The target is a metallopeptidase family protein from unclassified Bacillota, or possibly one domain of it: MKIDEFSDYVVYVSEKEIPPILLRDLNMGIHVSPKRLEDNEEKDYYIMGEYIQDELGNQVVLYYGSFQYFLEDEPLNIWHKEIMDTIKHELIHHIEAMAGQEDLSFQEDIEVLNRKKSKQKKSRN

The starting design is a 64-residue minibinder: MDRKALLRKLEKIISLIASLARKAEESGDEEAVKELEESIDFLEQLKEMLAEEIEEDEEEEEEN

Here is the predicted structure of the unmutated complex.
Amino acid sequence: MKIDEFSDYVVYVSEKEIPPILLRDLNMGIHVSPKRLEDNEEKDYYIMGEYIQDELGNQVVLYYGSFQYFLEDEPLNIWHKEIMDTIKHELIHHIEAMAGQEDLSFQEDIEVLNRKKSKQKKSRN
Amino acid sequence: MDRKALLRKLEKIISLIASLARKAEESGDEEAVKELEESIDFLEQLKEMLAEEIEEDEEEEEEN
């Protein structure tokens, strides 16, 4: 898979496959880096994705170079599965970060999502 | 937060979304039902992935 195809699929997943409630507070979104990121402690282990929480906000980064190294010439369905699984794994970290605040508004986020859908059910995109 | 507590949090969120989906179905809001059910399916997949990770870690701790 070429990096442009990889990036297009990540955008597709972000827009079509991830529930909007999980994208709340992921204000910087899901990004693709061209880098191959080797793990510092485990040789020949590569970091596929990363959940980053800093003063600018929350984001997920996928490392295309690591996918290319690991997957090489695997068929597209294998690439799609690995991309989705990596995104899912990093989203667990996002949920953990949000839930680590006991006053975290997962329940409130769900209620807000429901109210938005009720008001906007006449308009689809 | 420990991962078992996170697993229970995911279960609560799924239950809340399922309750909202039932209310949307009763009101005939088919688009809301579809979106809420898709959210449940995705969160169930996250829950399964997290549960698998917990099980793997516990197996490593129990091996002597």
């Amino acid at each position: 898979m070429k990096i442009d195809e990889f990036s297009d699929y990540v955008v597709y997943v972000s827009e079509k496959e991830i529930p909007p409630i999980l994208l709340r507070d992921l204000n910087m979104g899901i990004h693709v880096s061209p880098k191959r990121l080797e793990d510092n402690e485990e040789k020949d282990y590569y970091i596929m994705g990363e959940y980053i929480q800093d003063e600018l906000g929350n984001q997920v980064v996928l490392y295309y170079g690591s996918f290319q190294y690991f997957l090489e010439d695997e068929p597209l369905n294998i690439w799609h599965k690995e991309i989705m699984d990596t995104i899912k794994h990093e989203l667990i970290h996002h949920i953990e970060a949000m839930a680590g605040q006991e006053d975290l508004s997962f329940q409130e986020d769900i209620e807000v999502l429901n109210r938005k859908k009720s008001k906007q059910k006449k308009s689809r995109n | 937060m420990d991962r078992k507590a996170l697993l229970r949090k995911l279960e609560k969120i799924i239950s809340l979304i399922a309750s909202l989906a039932r209310k949307a179905e009763e009101s005939g809001d088919e688009e809301a039902v579809k979106e809420l059910e898709e959210s449940i399916d995705f969160l169930e997949q996250l829950k399964e992935m997290l549960a698998e990770e917990i099980e793997e870690d516990e197996e490593e701790e129990e091996e002597n």

The site is largely helical. The target offers a greasy patch of Ile18, Pro19, Ile21 and Leu22, next to a helix that mixes hydrophobic Leu91, Ile92 and Ile95 with polar Asp85, Lys88 and His89. The binder's second helix lies across both, while its first reaches toward target Ala99, Phe106 and Ile110. Every structure and binding effect here is computed, not measured.

Round 1 changes leucine 20 and serine 39 to tryptophan, and computed binding goes down. In the starting design, these positions touch target Ile110 and Asn114, and target Pro19, respectively. The variant has no reliable pose, so crowding by the large rings is only a guess.

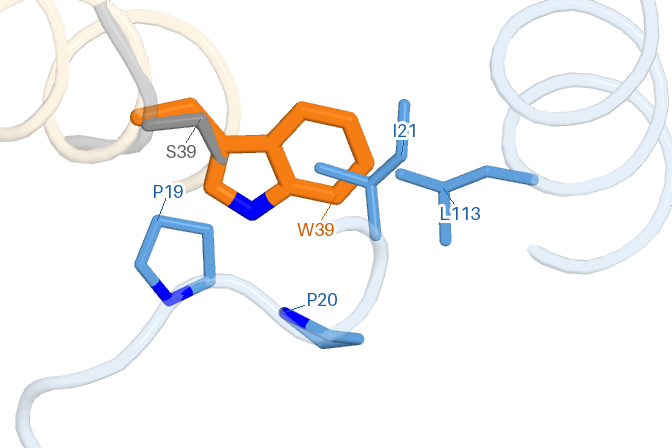
Serine 39 to tryptophan, overlaid on the starting pose near target Pro19 and Ile21, with the old side chain gray, the new one orange and target residues blue. Throughout, dashed lines are the polar contacts of just the one model drawn; a bond that most other predictions lack is treated as absent in the text.

Round 2 tries alanine 5 to glycine, valine 33 to alanine and serine 39 to valine. The set is predicted to be neutral. Valine keeps serine's contact with target Pro19 and adds Ile21, but binder Leu6 and Leu10 let go of target Ile95, perhaps offsetting the gain. Positions 5 and 33 make no lasting contact.

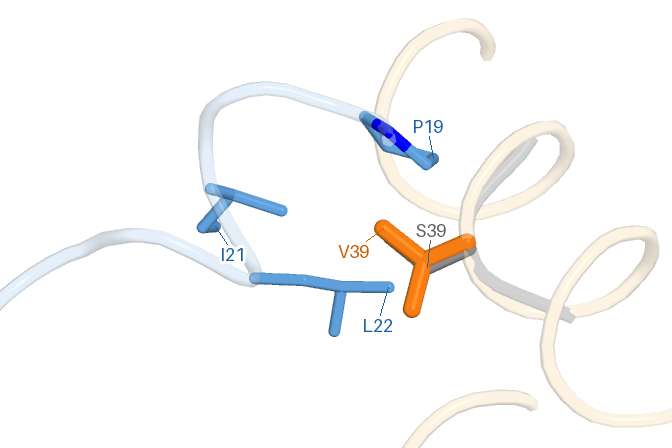
Serine 39 to valine beside target Pro19, Ile21 and Leu22.

With isoleucine 13 to arginine, serine 39 to threonine and glutamate 55 to alanine, round 3 ranks about level with the starting design. The arginine still rests against target Phe106 and adds a salt bridge to Asp103, while threonine touches Pro19 as serine does. Meanwhile, binder Met1 and Leu6 lose their contacts with target Ala99 and Ile95, respectively.

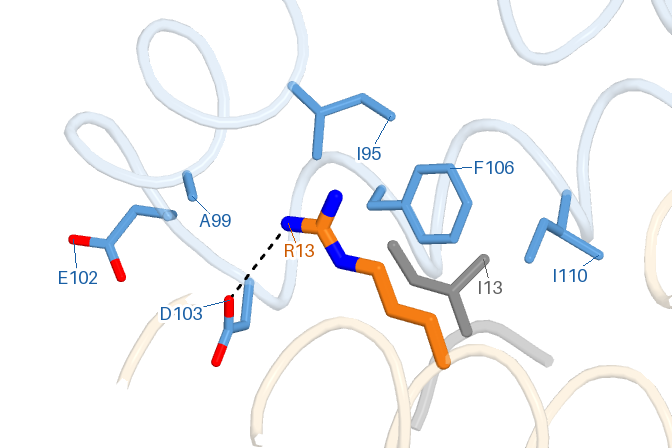
Isoleucine 13 to arginine near target Glu102, Asp103 and Phe106.

Round 4 combines lysine 9 to leucine, isoleucine 17 to phenylalanine, serine 39 to valine and glutamine 45 to glutamate. Computed binding goes up sharply, and this becomes the current lead. Position 17 trades target Ile110 for Ile21, which binder Val39 also reaches, so both helices meet the greasy patch. Glutamate turns a hydrogen bond with target Lys88 into a salt bridge, and leucine keeps the contact with target Ala99 without lysine's charge. The replacements share the credit, though round 2 suggests valine is not enough alone.

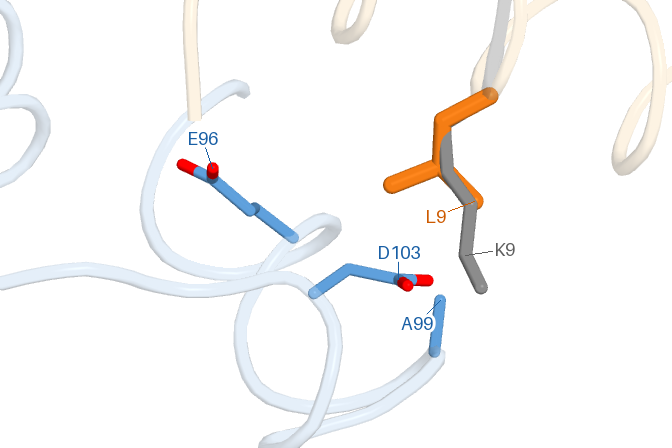
Lysine 9 to leucine near target Glu96, Ala99 and Asp103.

Phenylalanine 42 to tyrosine, glutamate 45 to aspartate and methionine 49 to lysine make up round 5, which ranks lower than the current lead. Phenylalanine touches target Ile18, Pro19, Leu22, Lys88 and Leu91; tyrosine keeps all but Lys88. Aspartate, one carbon shorter than glutamate, only grazes that lysine. The new binder lysine pairs with target Asp85 but gives up methionine's contacts with Lys88 and His89. All three loosen the hold on target Lys88, a plausible cause.

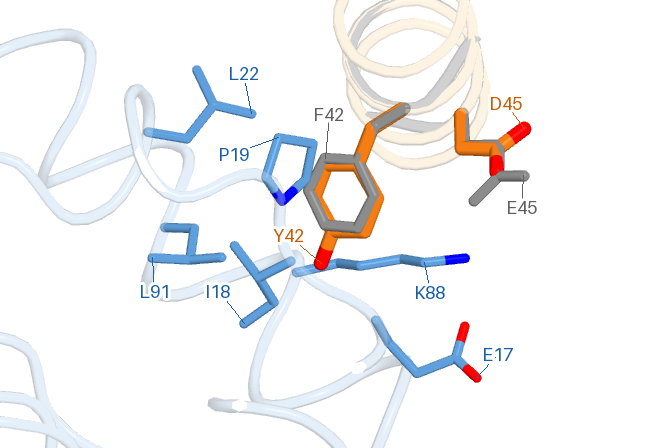
Phenylalanine 42 to tyrosine and glutamate 45 to aspartate, with target Pro19, Leu22, Lys88 and Leu91.

Round 6 brings isoleucine 13 to glycine, phenylalanine 17 to tyrosine, leucine 46 to methionine and glutamate 53 to arginine. Together they are predicted to be strongly deleterious. The pose shifts, and there are gains: tyrosine hydrogen-bonds to target Asp109, and methionine adds Leu91 and Ile95. But arginine loses glutamate's hydrogen bond to target His89, binder Phe42 slips off target Leu91, and flexible glycine may weaken the first helix.

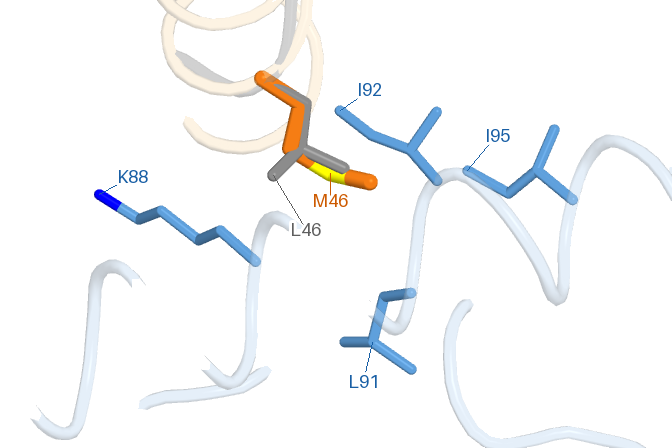
Leucine 46 to methionine among target Lys88, Leu91, Ile92 and Ile95.

In round 7, aspartate 2 to glutamate and phenylalanine 42 to threonine send computed binding down. Position 2 stays clear of the target, which makes threonine the likelier cause. It retains target Pro19 and Leu22 but seems too small to reach Ile18, Lys88 and Leu91.

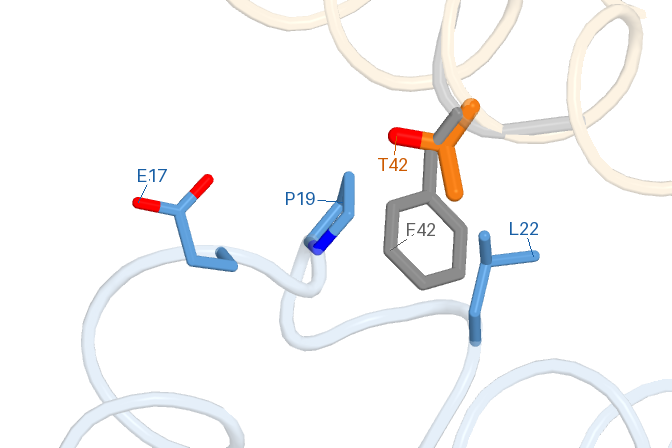
Phenylalanine 42 to threonine beside target Glu17, Pro19 and Leu22.

Round 8 pairs phenylalanine 42 to methionine with glutamate 45 to phenylalanine, and the design ranks lower. Methionine is hydrophobic but slimmer than the ring, and it misses target Ile18 and Leu91. The new phenylalanine leans on target Lys88 but cannot form glutamate's salt bridge.

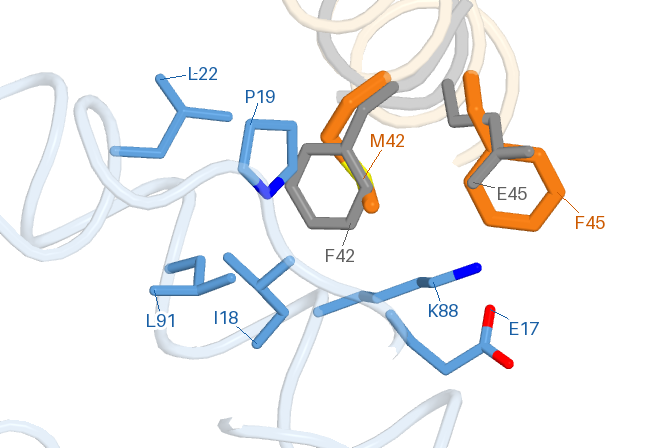
Phenylalanine 42 to methionine and glutamate 45 to phenylalanine, near target Ile18, Leu22, Lys88 and Leu91.

Phenylalanine 42 to methionine returns in round 9, alongside methionine 1 to lysine. The combination is predicted to be deleterious. Position 1 loses its contact with target Glu96 and the pose moves. Binder Met42 now reaches target Ile18 but still misses Leu91, a loss common to both methionine variants.

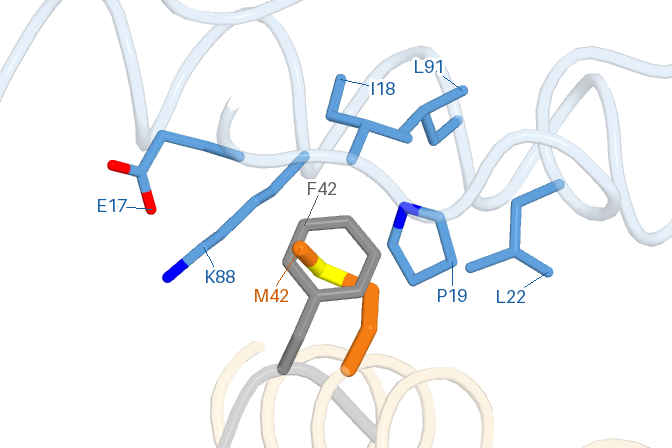
Phenylalanine 42 to methionine with target Ile18, Pro19, Leu22 and Leu91.

Round 10 changes leucine 6 to lysine and phenylalanine 42 to histidine. Computed binding goes down steeply, and no dependable pose emerges. In the current lead, binder Leu6 lies against target Ile92 and Glu96, and binder Phe42 sits in mostly greasy surroundings. Making both polar probably removes too much hydrophobic packing.

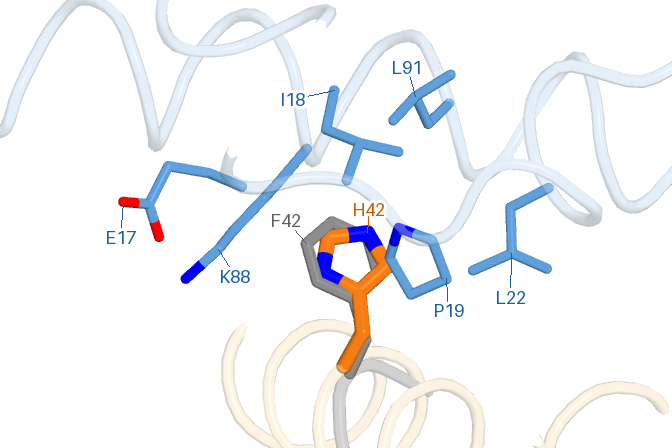
Phenylalanine 42 to histidine, overlaid on the current lead's pose near target Ile18, Leu22 and Leu91.

Round 11 tries leucine 10 to isoleucine, isoleucine 13 to arginine and serine 15 to alanine. It ranks higher and takes over as the current lead. Where isoleucine 13 only brushes target Ile95 and Ala99, arginine forms a salt bridge with Glu102. Position 10 loses target Ile95, and position 15 has no steady contact, though alanine generally favors a helix. As the pose shifts, binder Phe42 gains target Met84 and binder Glu45 lies against target Lys88. The same arginine appears in the neutral round 3, so any benefit may depend on context.

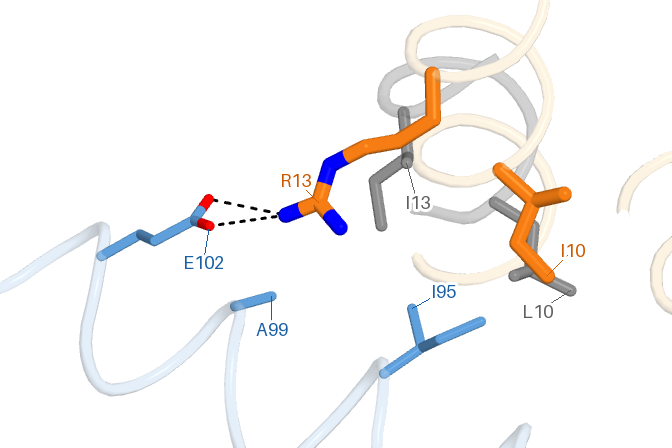
Isoleucine 13 to arginine and leucine 10 to isoleucine, near target Ile95, Ala99 and Glu102.

Methionine 49 to asparagine and glutamate 53 to leucine follow in round 12, ranking far lower. The variant cannot be placed with confidence. In the current lead, methionine spans target Asp85, Lys88, His89 and Ile92, and glutamate hydrogen-bonds to His89. Short, polar asparagine is unlikely to cover that stretch, and leucine's side chain cannot make the bond.

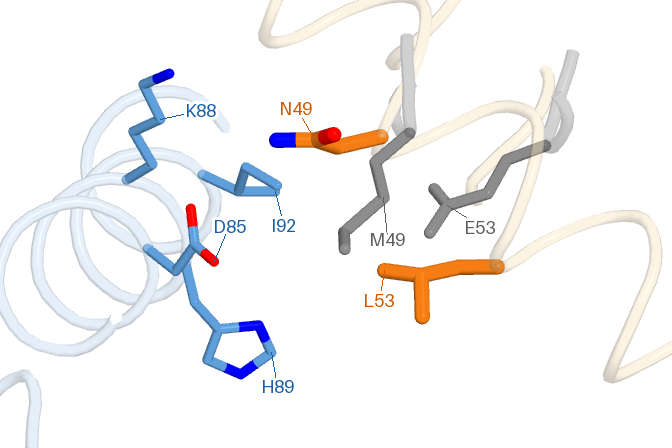
Methionine 49 to asparagine and glutamate 53 to leucine, with target Asp85, Lys88, His89 and Ile92.

Round 13, glutamate 59 to alanine and glutamate 63 to serine, leaves computed binding essentially unchanged. Both positions lie in the binder's acidic tail and make no steady contact before or after.

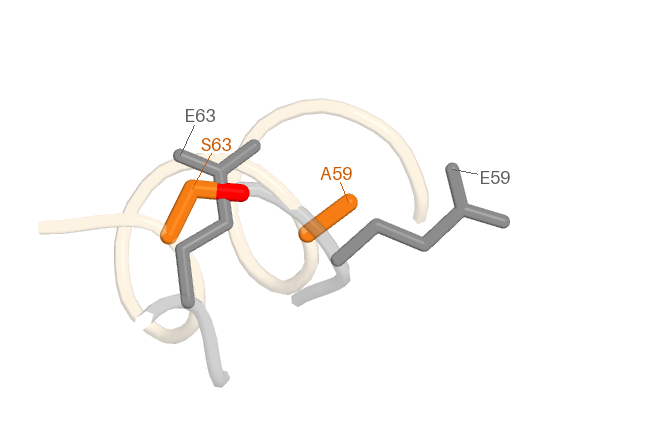
Glutamate 59 to alanine and glutamate 63 to serine, with no target residue close enough to draw.

Round 14 makes three hydrophobic replacements: leucine 9 to tryptophan, phenylalanine 17 to valine and phenylalanine 42 to isoleucine. They are predicted to be highly deleterious. With no trustworthy pose, the reason must be inferred. Smaller, branched side chains may fail to fill the space the two rings occupy at the target's greasy patch, and tryptophan adds bulk where leucine just skims target Ile95 and Ala99.

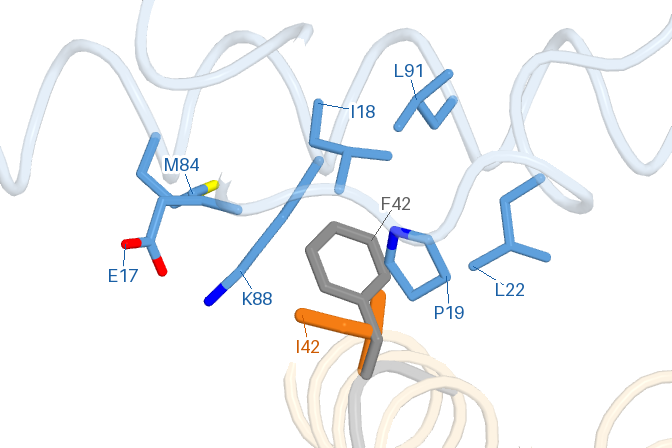
Phenylalanine 42 to isoleucine, overlaid on the current lead's pose near target Leu22, Met84 and Leu91.

For round 15, aspartate 2 to serine and lysine 47 to arginine, computed binding goes up, and the variant becomes the current lead. Neither position touches the target steadily in either design, so the contacts do not explain the gain.

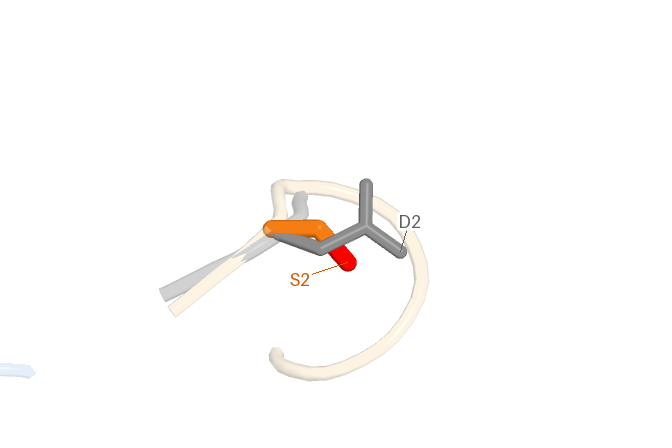
Aspartate 2 to serine, with no target residue near enough to show.

Round 16 changes lysine 4 to arginine and glutamate 38 to alanine, with a neutral predicted effect. Position 4 stays off the interface, and position 38 only grazes target Pro19 with either side chain.

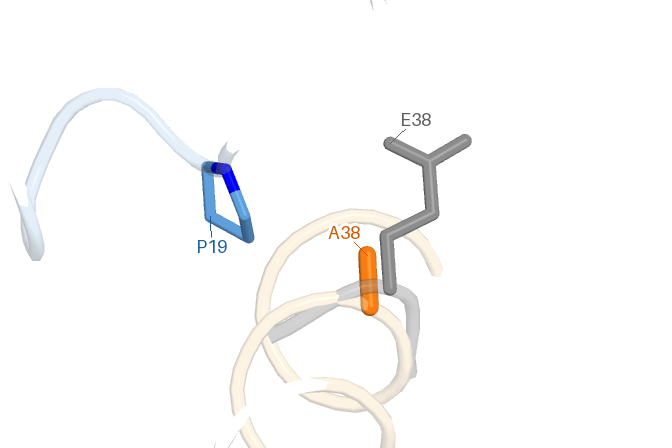
Glutamate 38 to alanine beside target Pro19.

With leucine 9 to alanine, glutamate 53 to proline and asparagine 64 to glycine, round 17 ranks much lower. Alanine touches target Glu96 and a few contacts appear elsewhere, but proline loses the hydrogen bond to target His89 and may distort the second helix. Along that helix, Phe42 loses target Met84, Glu45 no longer lies against target Lys88, and Met49 leaves target Ile92.

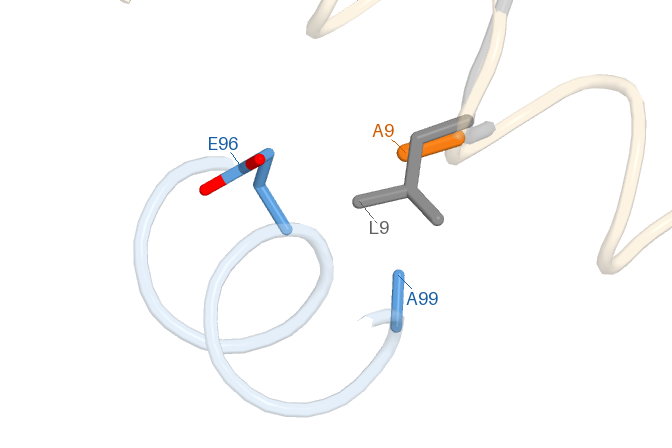
Leucine 9 to alanine near target Glu96 and Ala99.

Round 18 combines leucine 46 to isoleucine, leucine 50 to arginine, glutamate 60 to arginine and glutamate 63 to valine. Computed binding goes down markedly. The contacts do not show why: position 46 still meets target Lys88 and Ile92, position 50 still meets Ile92, and the tail makes no lasting contact. A charged arginine against greasy Ile92 is one suspect, and isoleucine's different branching another.

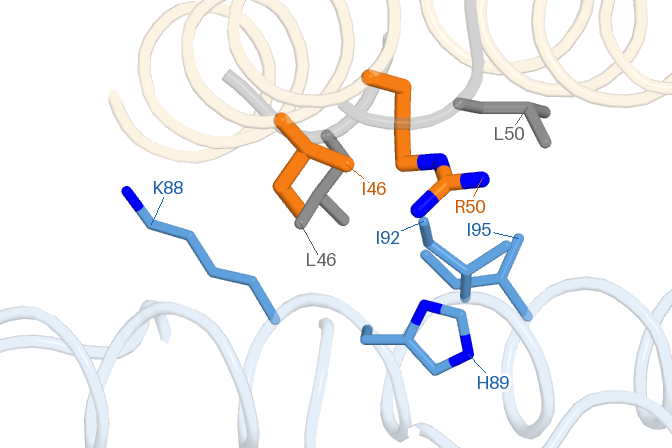
Leucine 46 to isoleucine and leucine 50 to arginine, with target Lys88, His89, Ile92 and Ile95.

The best design comes from round 15 and also carries the replacements of rounds 4 and 11. It ranks far higher than the start and has a confidently predicted interface: MSRKALLRLIEKRIALFASLARKAEESGDEEAVKELEEVIDFLEELREMLAEEIEEDEEEEEEN

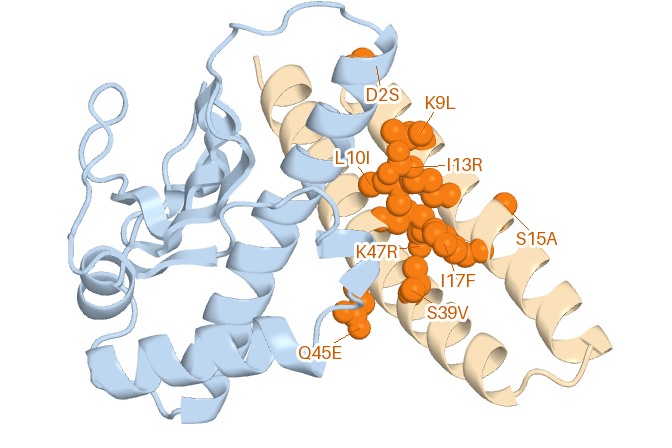
The final complex, with the target pale blue, the binder pale orange and side chains that differ from the start as orange spheres.

The predictions favor a hydrophobic core centered on binder Phe42, whose ring links target Ile18, Pro19 and Leu22 to Met84, Lys88 and Leu91. Every variant that replaces it ranks lower, though each carries other changes too. Around it, binder Phe17, Val39 and Leu43 cover the target's greasy patch, while binder leucines 6, 46 and 50 gather on target Ile92.

At the polar edge, the favored binder has glutamate at 45 to reach target Lys88, a long, uncharged methionine at 49 across target Asp85 to Ile92, and glutamate at 53 to hydrogen-bond with target His89. Binder Arg13 is less certain, since its salt bridge is not among the final design's steady contacts.

The predictions argue against shrinking the binder's rings at 17 and 42, putting charge at 6 or 50, giving up the glutamates at 45 and 53, or placing proline in the second helix. They also caution against adding a contact at the core's expense, since several variants gain one and still rank lower.